User: The target is serine/threonine-protein kinase B from Enterobacterales, possibly just one domain, and the site lies in its N-terminal loops. The binder is a nanobody.

Target sequence: MRSANLANCLLDGADFKDALLMNANFLSSSLMNVDMRNARLSGAYFSGSNIEGSNFSGADFFDANFDKTNLKGANLNGTRIETASFTDAIYDKDTVWPVGFSPENKGARIVL

Starting nanobody: EVQLVESGGGLVQAGGSLRLSCVASGITVDENSLAWYRQPPGNERDWVATIVGDMTLYADSVKGRFTVSRDNAKNTLYLQMNSLEPEDTATYYCWDIDNQIWGQGTLVTVSS

Predicted starting complex, target first:
Amino acid sequence: MRSANLANCLLDGADFKDALLMNANFLSSSLMNVDMRNARLSGAYFSGSNIEGSNFSGADFFDANFDKTNLKGANLNGTRIETASFTDAIYDKDTVWPVGFSPENKGARIVL
Amino acid sequence: EVQLVESGGGLVQAGGSLRLSCVASGITVDENSLAWYRQPPGNERDWVATIVGDMTLYADSVKGRFTVSRDNAKNTLYLQMNSLEPEDTATYYCWDIDNQIWGQGTLVTVSS
Repeated sequence: MRSANLANCLLDGADFKDALLMNANFLSSSLMNVDMRNARLSGAYFSGSNIEGSNFSGADFFDANFDKTNLKGANLNGTRIETASFTDAIYDKDTVWPVGFSPENKGARIVL
Repeated sequence: EVQLVESGGGLVQAGGSLRLSCVASGITVDENSLAWYRQPPGNERDWVATIVGDMTLYADSVKGRFTVSRDNAKNTLYLQMNSLEPEDTATYYCWDIDNQIWGQGTLVTVSS
């Protein structure tokens, strides 16, 4: 199966619930308020994208890359998040993280 | 050379239907990630629909009314637009995500 290429796209509000997005490329895409519940995101690449307000609950984040991603207001309560990269990502008080995960230890920064 | 040529636009009354075509050359619609965007008069280009592999995605404003599809034999991407509203008035563009190539656009005018 060919990996999805969705780089540099405007996809705000899109429905990716239950989607198979292994190794998908979302580089520099706008993904505000998307539904990513239960998505398979192993190896997916979100670098430079905006996922503000998006719902990733139940997603599988194995080796996903969220470097330099806007995570404000996103729900990231999924699985295997400890394997994902968050270097220079930003989040806020409304961002939901799995219990016990420390985004600052992965290089993410909280903003007001 | 990758080229995308849209057609099928025109004047339609609210509640009506149109089907837009995007004939591709230099790529195959079967193997490329493709999208429809629209630019309402005096506004920025907005995302409408994306087809990537077997996955179809729609902006909230068109979900349930518009359908994107392929015809591989004709190397053509379609946008079926039903229940048209005046707010759907725009120039509609086909976009090749992989090669970052736009078509010339086709104008859709929906009168009240």

How are variants judged?

Reply: Each is compared with the reference, the best design so far. All structures, and all gains, losses and ties, are computed rather than measured. Numbering is sequential along each chain and follows no antibody scheme.

User: What do Y58Q and I97T do together?

Reply: The predicted effect is strongly negative. Ile97 in CDR3 rests against target Asn5, Leu6 and Cys9, while Tyr58 in CDR2 has no steady partner. The variant cannot be placed confidently. Threonine may be too polar for that patch, but the substitutions cannot be judged separately.

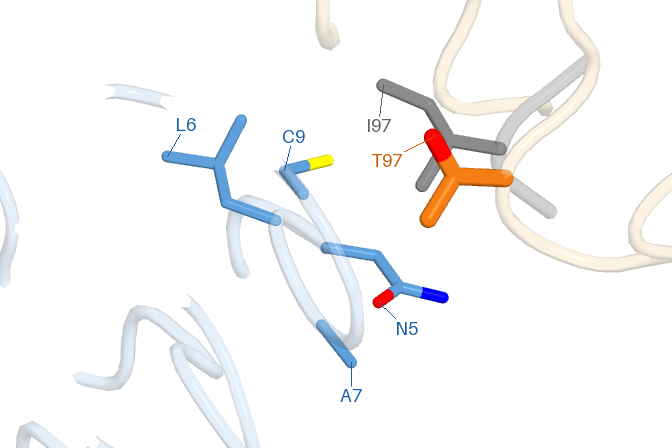
I97T beside target Asn5, Leu6 and Cys9, with the old side chain gray, the new one orange and target residues blue. The close-ups each come from a single predicted structure, whose polar contacts are dashed; some don't hold up in repeat predictions, and the text doesn't count them.

User: And D98W?

Reply: It ranks worse. Asp98 in CDR3 forms a salt bridge with target Arg2 and a hydrogen bond to Asn5. With tryptophan, the nanobody sits differently, and the new residue hydrogen-bonds to target Ser49, Asn50 and Asn70 and lies against Lys68, Thr69 and Ile90. Losing the charge may release an anchor.

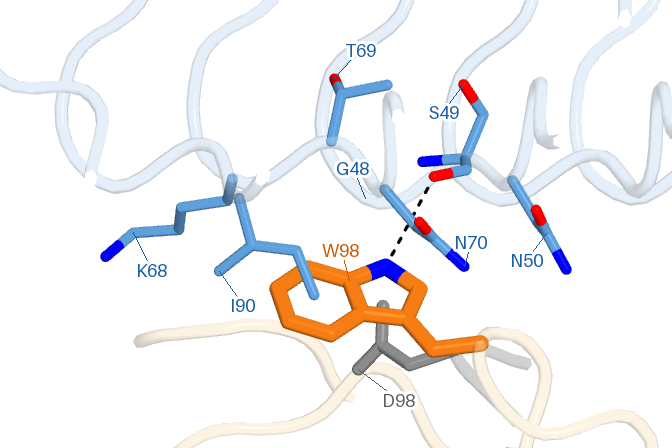
D98W near target Ser49, Asn50 and Asn70, with the old binder laid onto the new pose.

User: What about N32D with G53Q?

Reply: Predicted binding is improved, and this variant becomes the reference. Gly53 in CDR2 has no steady contact, whereas glutamine hydrogen-bonds to the backbone of target Arg2 and leans on Ala4. In CDR1, Asn32 grazes Arg2, while aspartate makes no lasting contact here. Glutamine's reach is a plausible explanation, though neither substitution is tested alone.

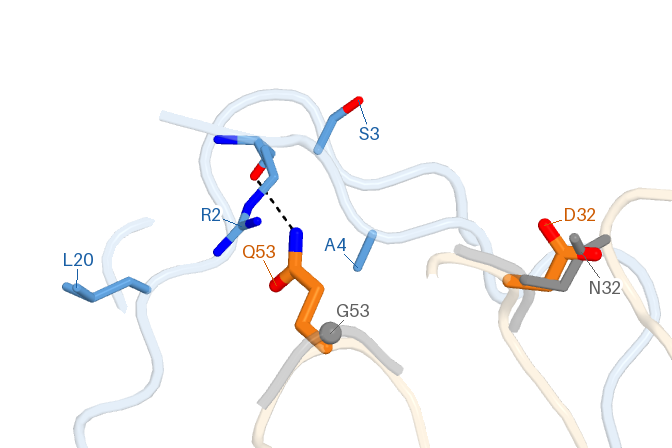
G53Q and N32D with target Arg2, Ser3 and Ala4.

User: How does Q100M fare?

Reply: It is expected to hurt. Gln100 in CDR3 only brushes target Asn8, and methionine finds no steady partner. A polar side chain may suit this edge better.

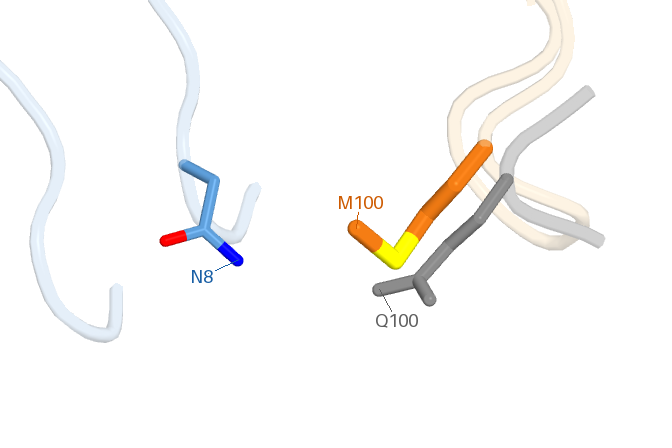
Q100M beside target Asn8.

User: T50G plus L57Y?

Reply: The pair ranks far worse. In CDR2, Thr50 lightly touches target Leu6 and Leu11, and Leu57 sits against Phe16. The variant has no reliable placement. Glycine could loosen the strand, or tyrosine could crowd the hydrophobic contact.

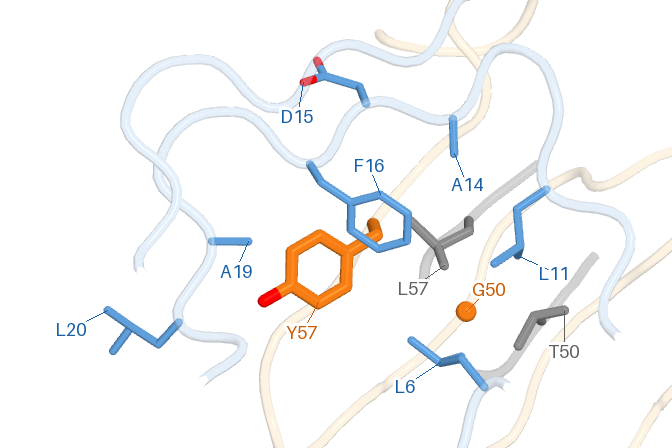
L57Y and T50G with target Leu6, Leu11 and Phe16.

User: What happens with S33G and I97F?

Reply: Predicted binding is sharply reduced. Ser33 in CDR1 hydrogen-bonds to the backbone of target Asn5, and binder Ile97 meets Asn5 and Cys9. Glycine removes the hydroxyl and phenylalanine adds bulk; either might explain why the variant's position is uncertain.

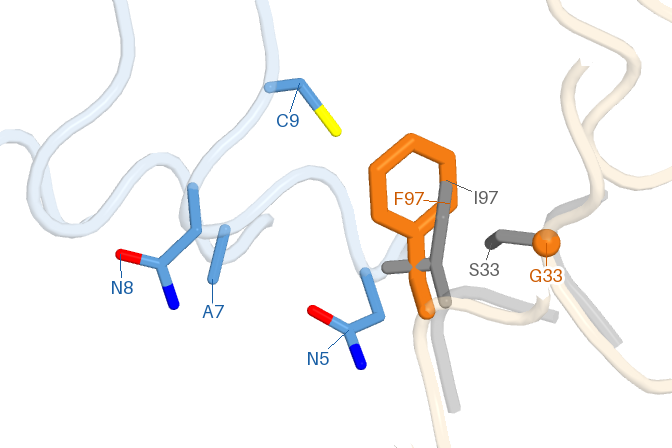
I97F and S33G near target Asn5 and Cys9, overlaid on the earlier design's pose.

User: And I97M with D98N?

Reply: They are predicted to be highly deleterious, leaving no dependable pose. Methionine puts a flexible chain where isoleucine meets target Asn5 and Cys9. Asparagine could in principle keep binder Asp98's hydrogen bond to Asn5, but lacks its charge. Either could be responsible.

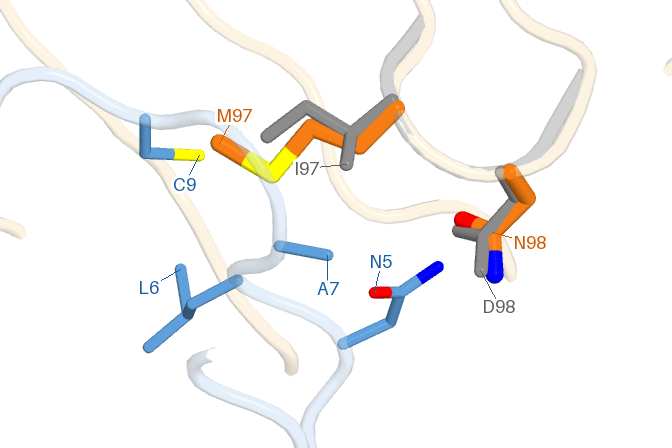
I97M and D98N near target Asn5 and Cys9, overlaid on the earlier design's pose.

User: What does S33A do alone?

Reply: It ranks far worse. Alanine lacks the hydroxyl that bonds to the backbone of target Asn5, and no convincing complex emerges. Since only an oxygen is removed, that hydrogen bond appears central.

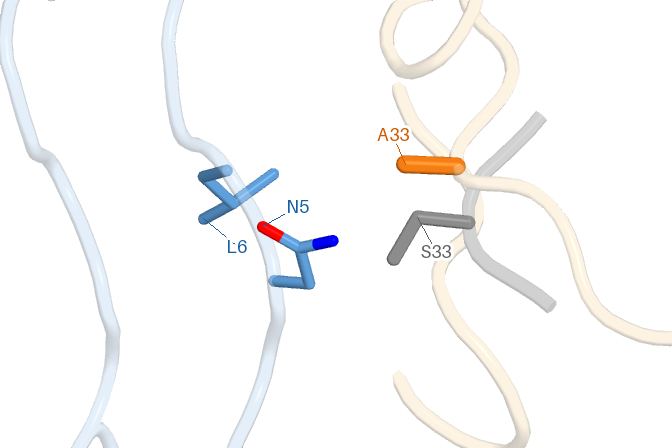
S33A beside target Asn5 and Leu6.

User: L57T together with I97L?

Reply: The predicted effect is very negative, with the binding arrangement unresolved. Threonine offers less hydrophobic surface to target Phe16, while leucine moves the branch point of the side chain facing Asn5 and Cys9. Their separate costs are unknown.

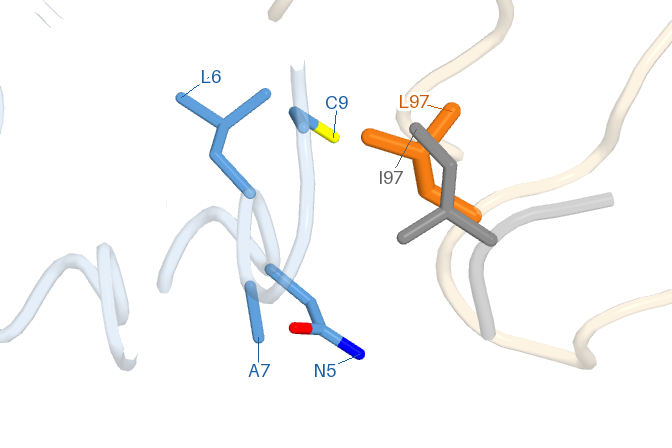
I97L with target Asn5, Leu6 and Cys9.

User: How about L57M?

Reply: It is expected to hurt badly. Leucine lies against target Phe16, and with methionine the nanobody has no trustworthy pose. Both are hydrophobic, so leucine's branched shape probably matters.

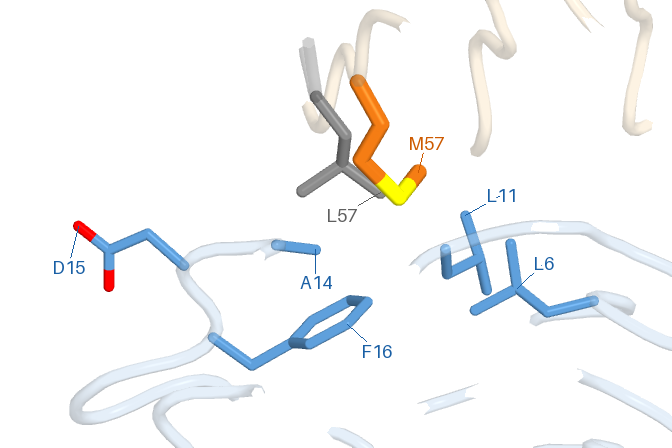
L57M near target Ala14 and Phe16.

User: And I97V?

Reply: This is predicted to be beneficial, and it joins N32D and G53Q in the reference. Valine keeps the contacts with target Asn5 and Cys9 and recovers one with Leu6, seen in the starting design. It is nonpolar and beta-branched like isoleucine but a carbon smaller, which may allow a closer fit.

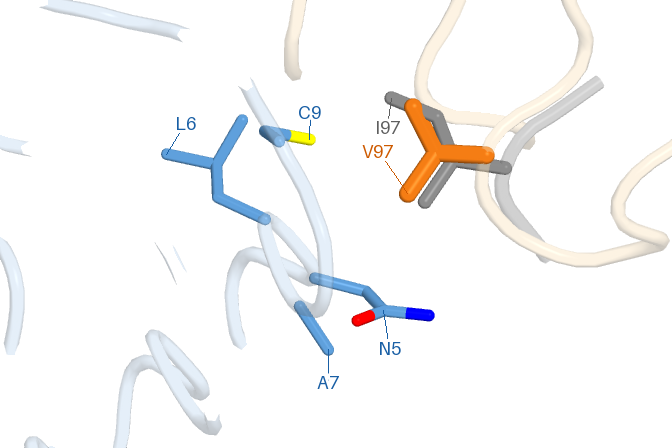
I97V with target Asn5, Leu6 and Cys9.

User: What does Q100M do on this reference?

Reply: It ranks worse here too. Glutamine and methionine both just skim target Asn8, so the contacts do not explain the loss.

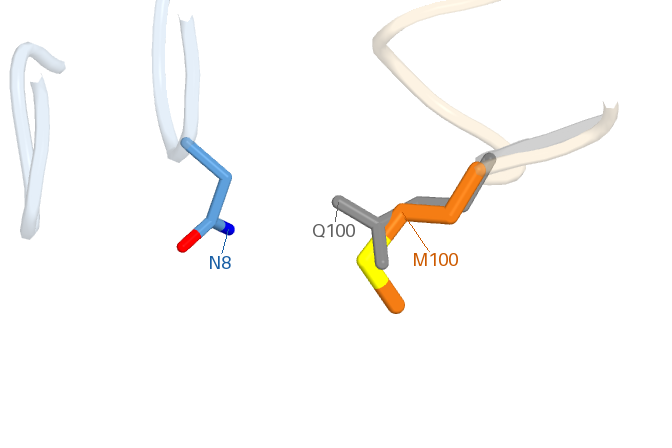
Q100M next to target Asn8.

User: T50P with D98E?

Reply: Predicted binding is greatly reduced, and the variant's placement is unclear. Proline may distort the strand where binder Thr50 grazes target Leu6 and Leu11. Glutamate retains the charge, but its extra length could misalign the bonds to target Arg2 and Asn5.

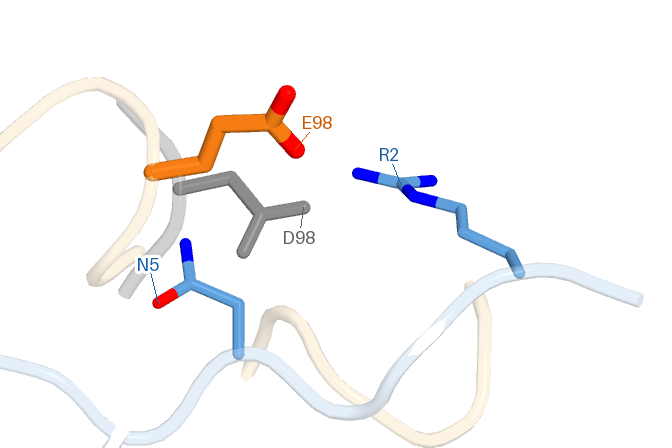
D98E near target Arg2 and Asn5, overlaid on the earlier design's pose.

User: What about S33K and T50S?

Reply: They rank far worse, with no credible pose. Lysine puts a long, charged chain where serine bonds to the backbone of target Asn5. That fits the sensitivity seen with S33A, although losing threonine's methyl near target Leu6 and Leu11 may contribute.

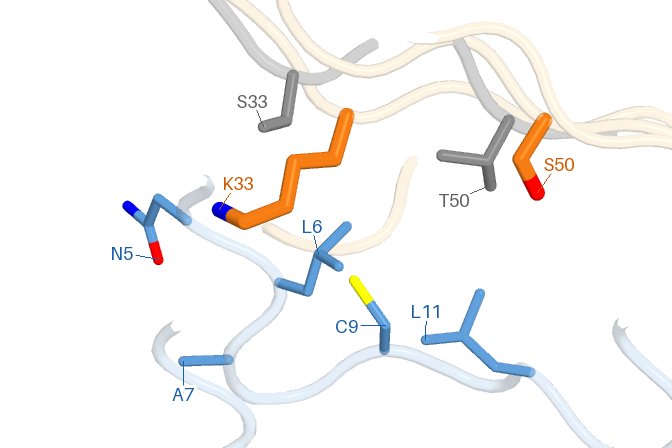
S33K and T50S with target Asn5, Leu6 and Leu11.

User: How does L57V compare?

Reply: It is predicted to be strongly deleterious. Valine touches target Ala14 and Phe16 just as leucine does, and binder Met55 even gains a contact with Phe16. The shorter chain might fill the space less well, but the contacts leave the drop unexplained.

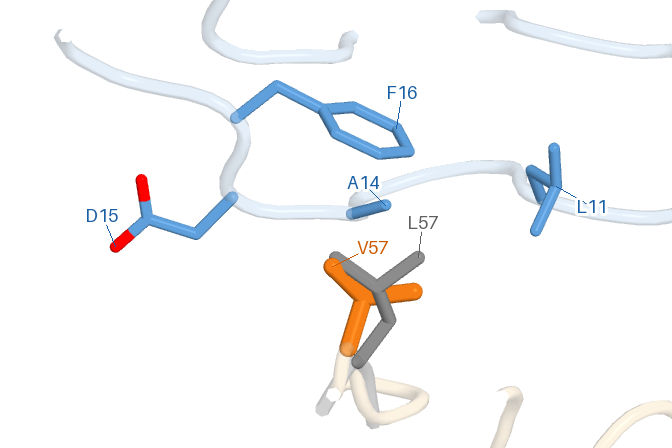
L57V beside target Ala14 and Phe16.

User: S33I plus Q53L?

Reply: These are expected to hurt severely, and no reliable complex is found. Binder Ser33 and Gln53 hydrogen-bond to the target backbone at Asn5 and Arg2, respectively. Hydrocarbon side chains cannot do so, which may leave those backbone groups unsatisfied.

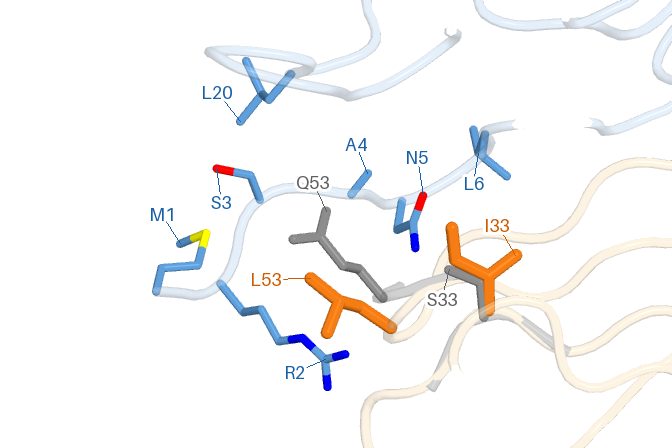
S33I and Q53L near target Arg2, Ala4 and Asn5, overlaid on the earlier design's pose.

User: And E31D with D98Q?

Reply: The variant ranks far worse, and its pose is uncertain. Glu31 in CDR1 bonds to target Arg2 through its own backbone, which aspartate could also do. Glutamine cannot replace binder Asp98's salt bridge to Arg2, a plausible cause that this pair does not isolate.

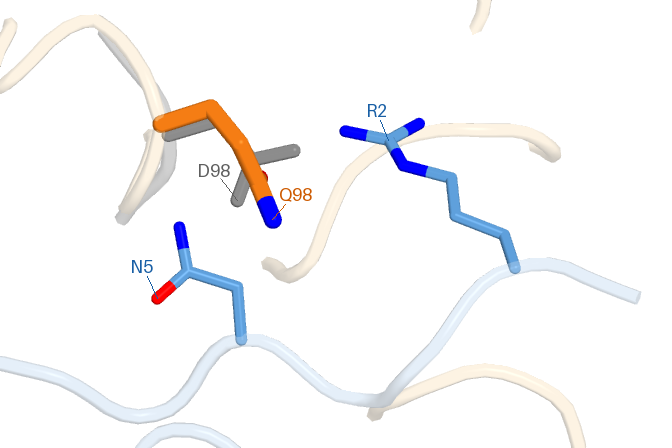
D98Q near target Arg2 and Asn5, overlaid on the earlier design's pose.

User: Which design is best overall?

Reply: The one carrying N32D, G53Q and I97V ranks far better than the start, with a confidently predicted interface.

Its sequence: EVQLVESGGGLVQAGGSLRLSCVASGITVDEDSLAWYRQPPGNERDWVATIVQDMTLYADSVKGRFTVSRDNAKNTLYLQMNSLEPEDTATYYCWDVDNQIWGQGTLVTVSS

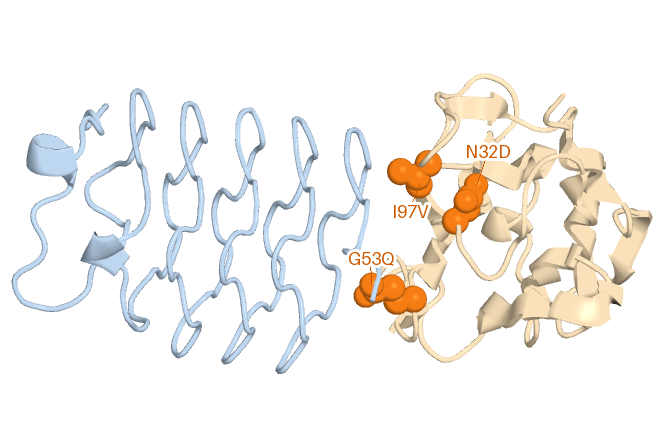
The whole final complex, with the target pale blue, the binder pale orange and side chains that differ from the start as orange spheres.

User: What does this target want from a binder?

Reply: The predictions favor polar anchors beside closely fitted hydrophobic contacts. Binder Ser33 supplies a small hydroxyl for the backbone of target Asn5, and Asp98 a short acidic chain for target Arg2 and Asn5. In the final model, Arg2 also forms a salt bridge with binder Asp32 and hydrogen bonds with binder Gln53 and the Glu31 backbone.

Among nonpolar residues, they favor compact Val97 against target Asn5, Leu6 and Cys9, and Leu57 against target Ala14 and Phe16. Binder Tyr37 and Trp47 cover target Leu10, with Trp47 also reaching Leu11 and Ala14. Binder Val52 meets target Ala4 and Leu6, Met55 meets target Leu21, and Lys63 bonds to the backbone of target Gly13, but no variant tests these supporting positions.

The predictions argue against removing the binder's Ser33 hydroxyl, replacing Asp98 with tryptophan, exchanging Leu57 for methionine or valine, and putting methionine at position 100. Larger or polar residues at 97 and replacements for Thr50 also look unfavorable, though that evidence comes only from paired substitutions.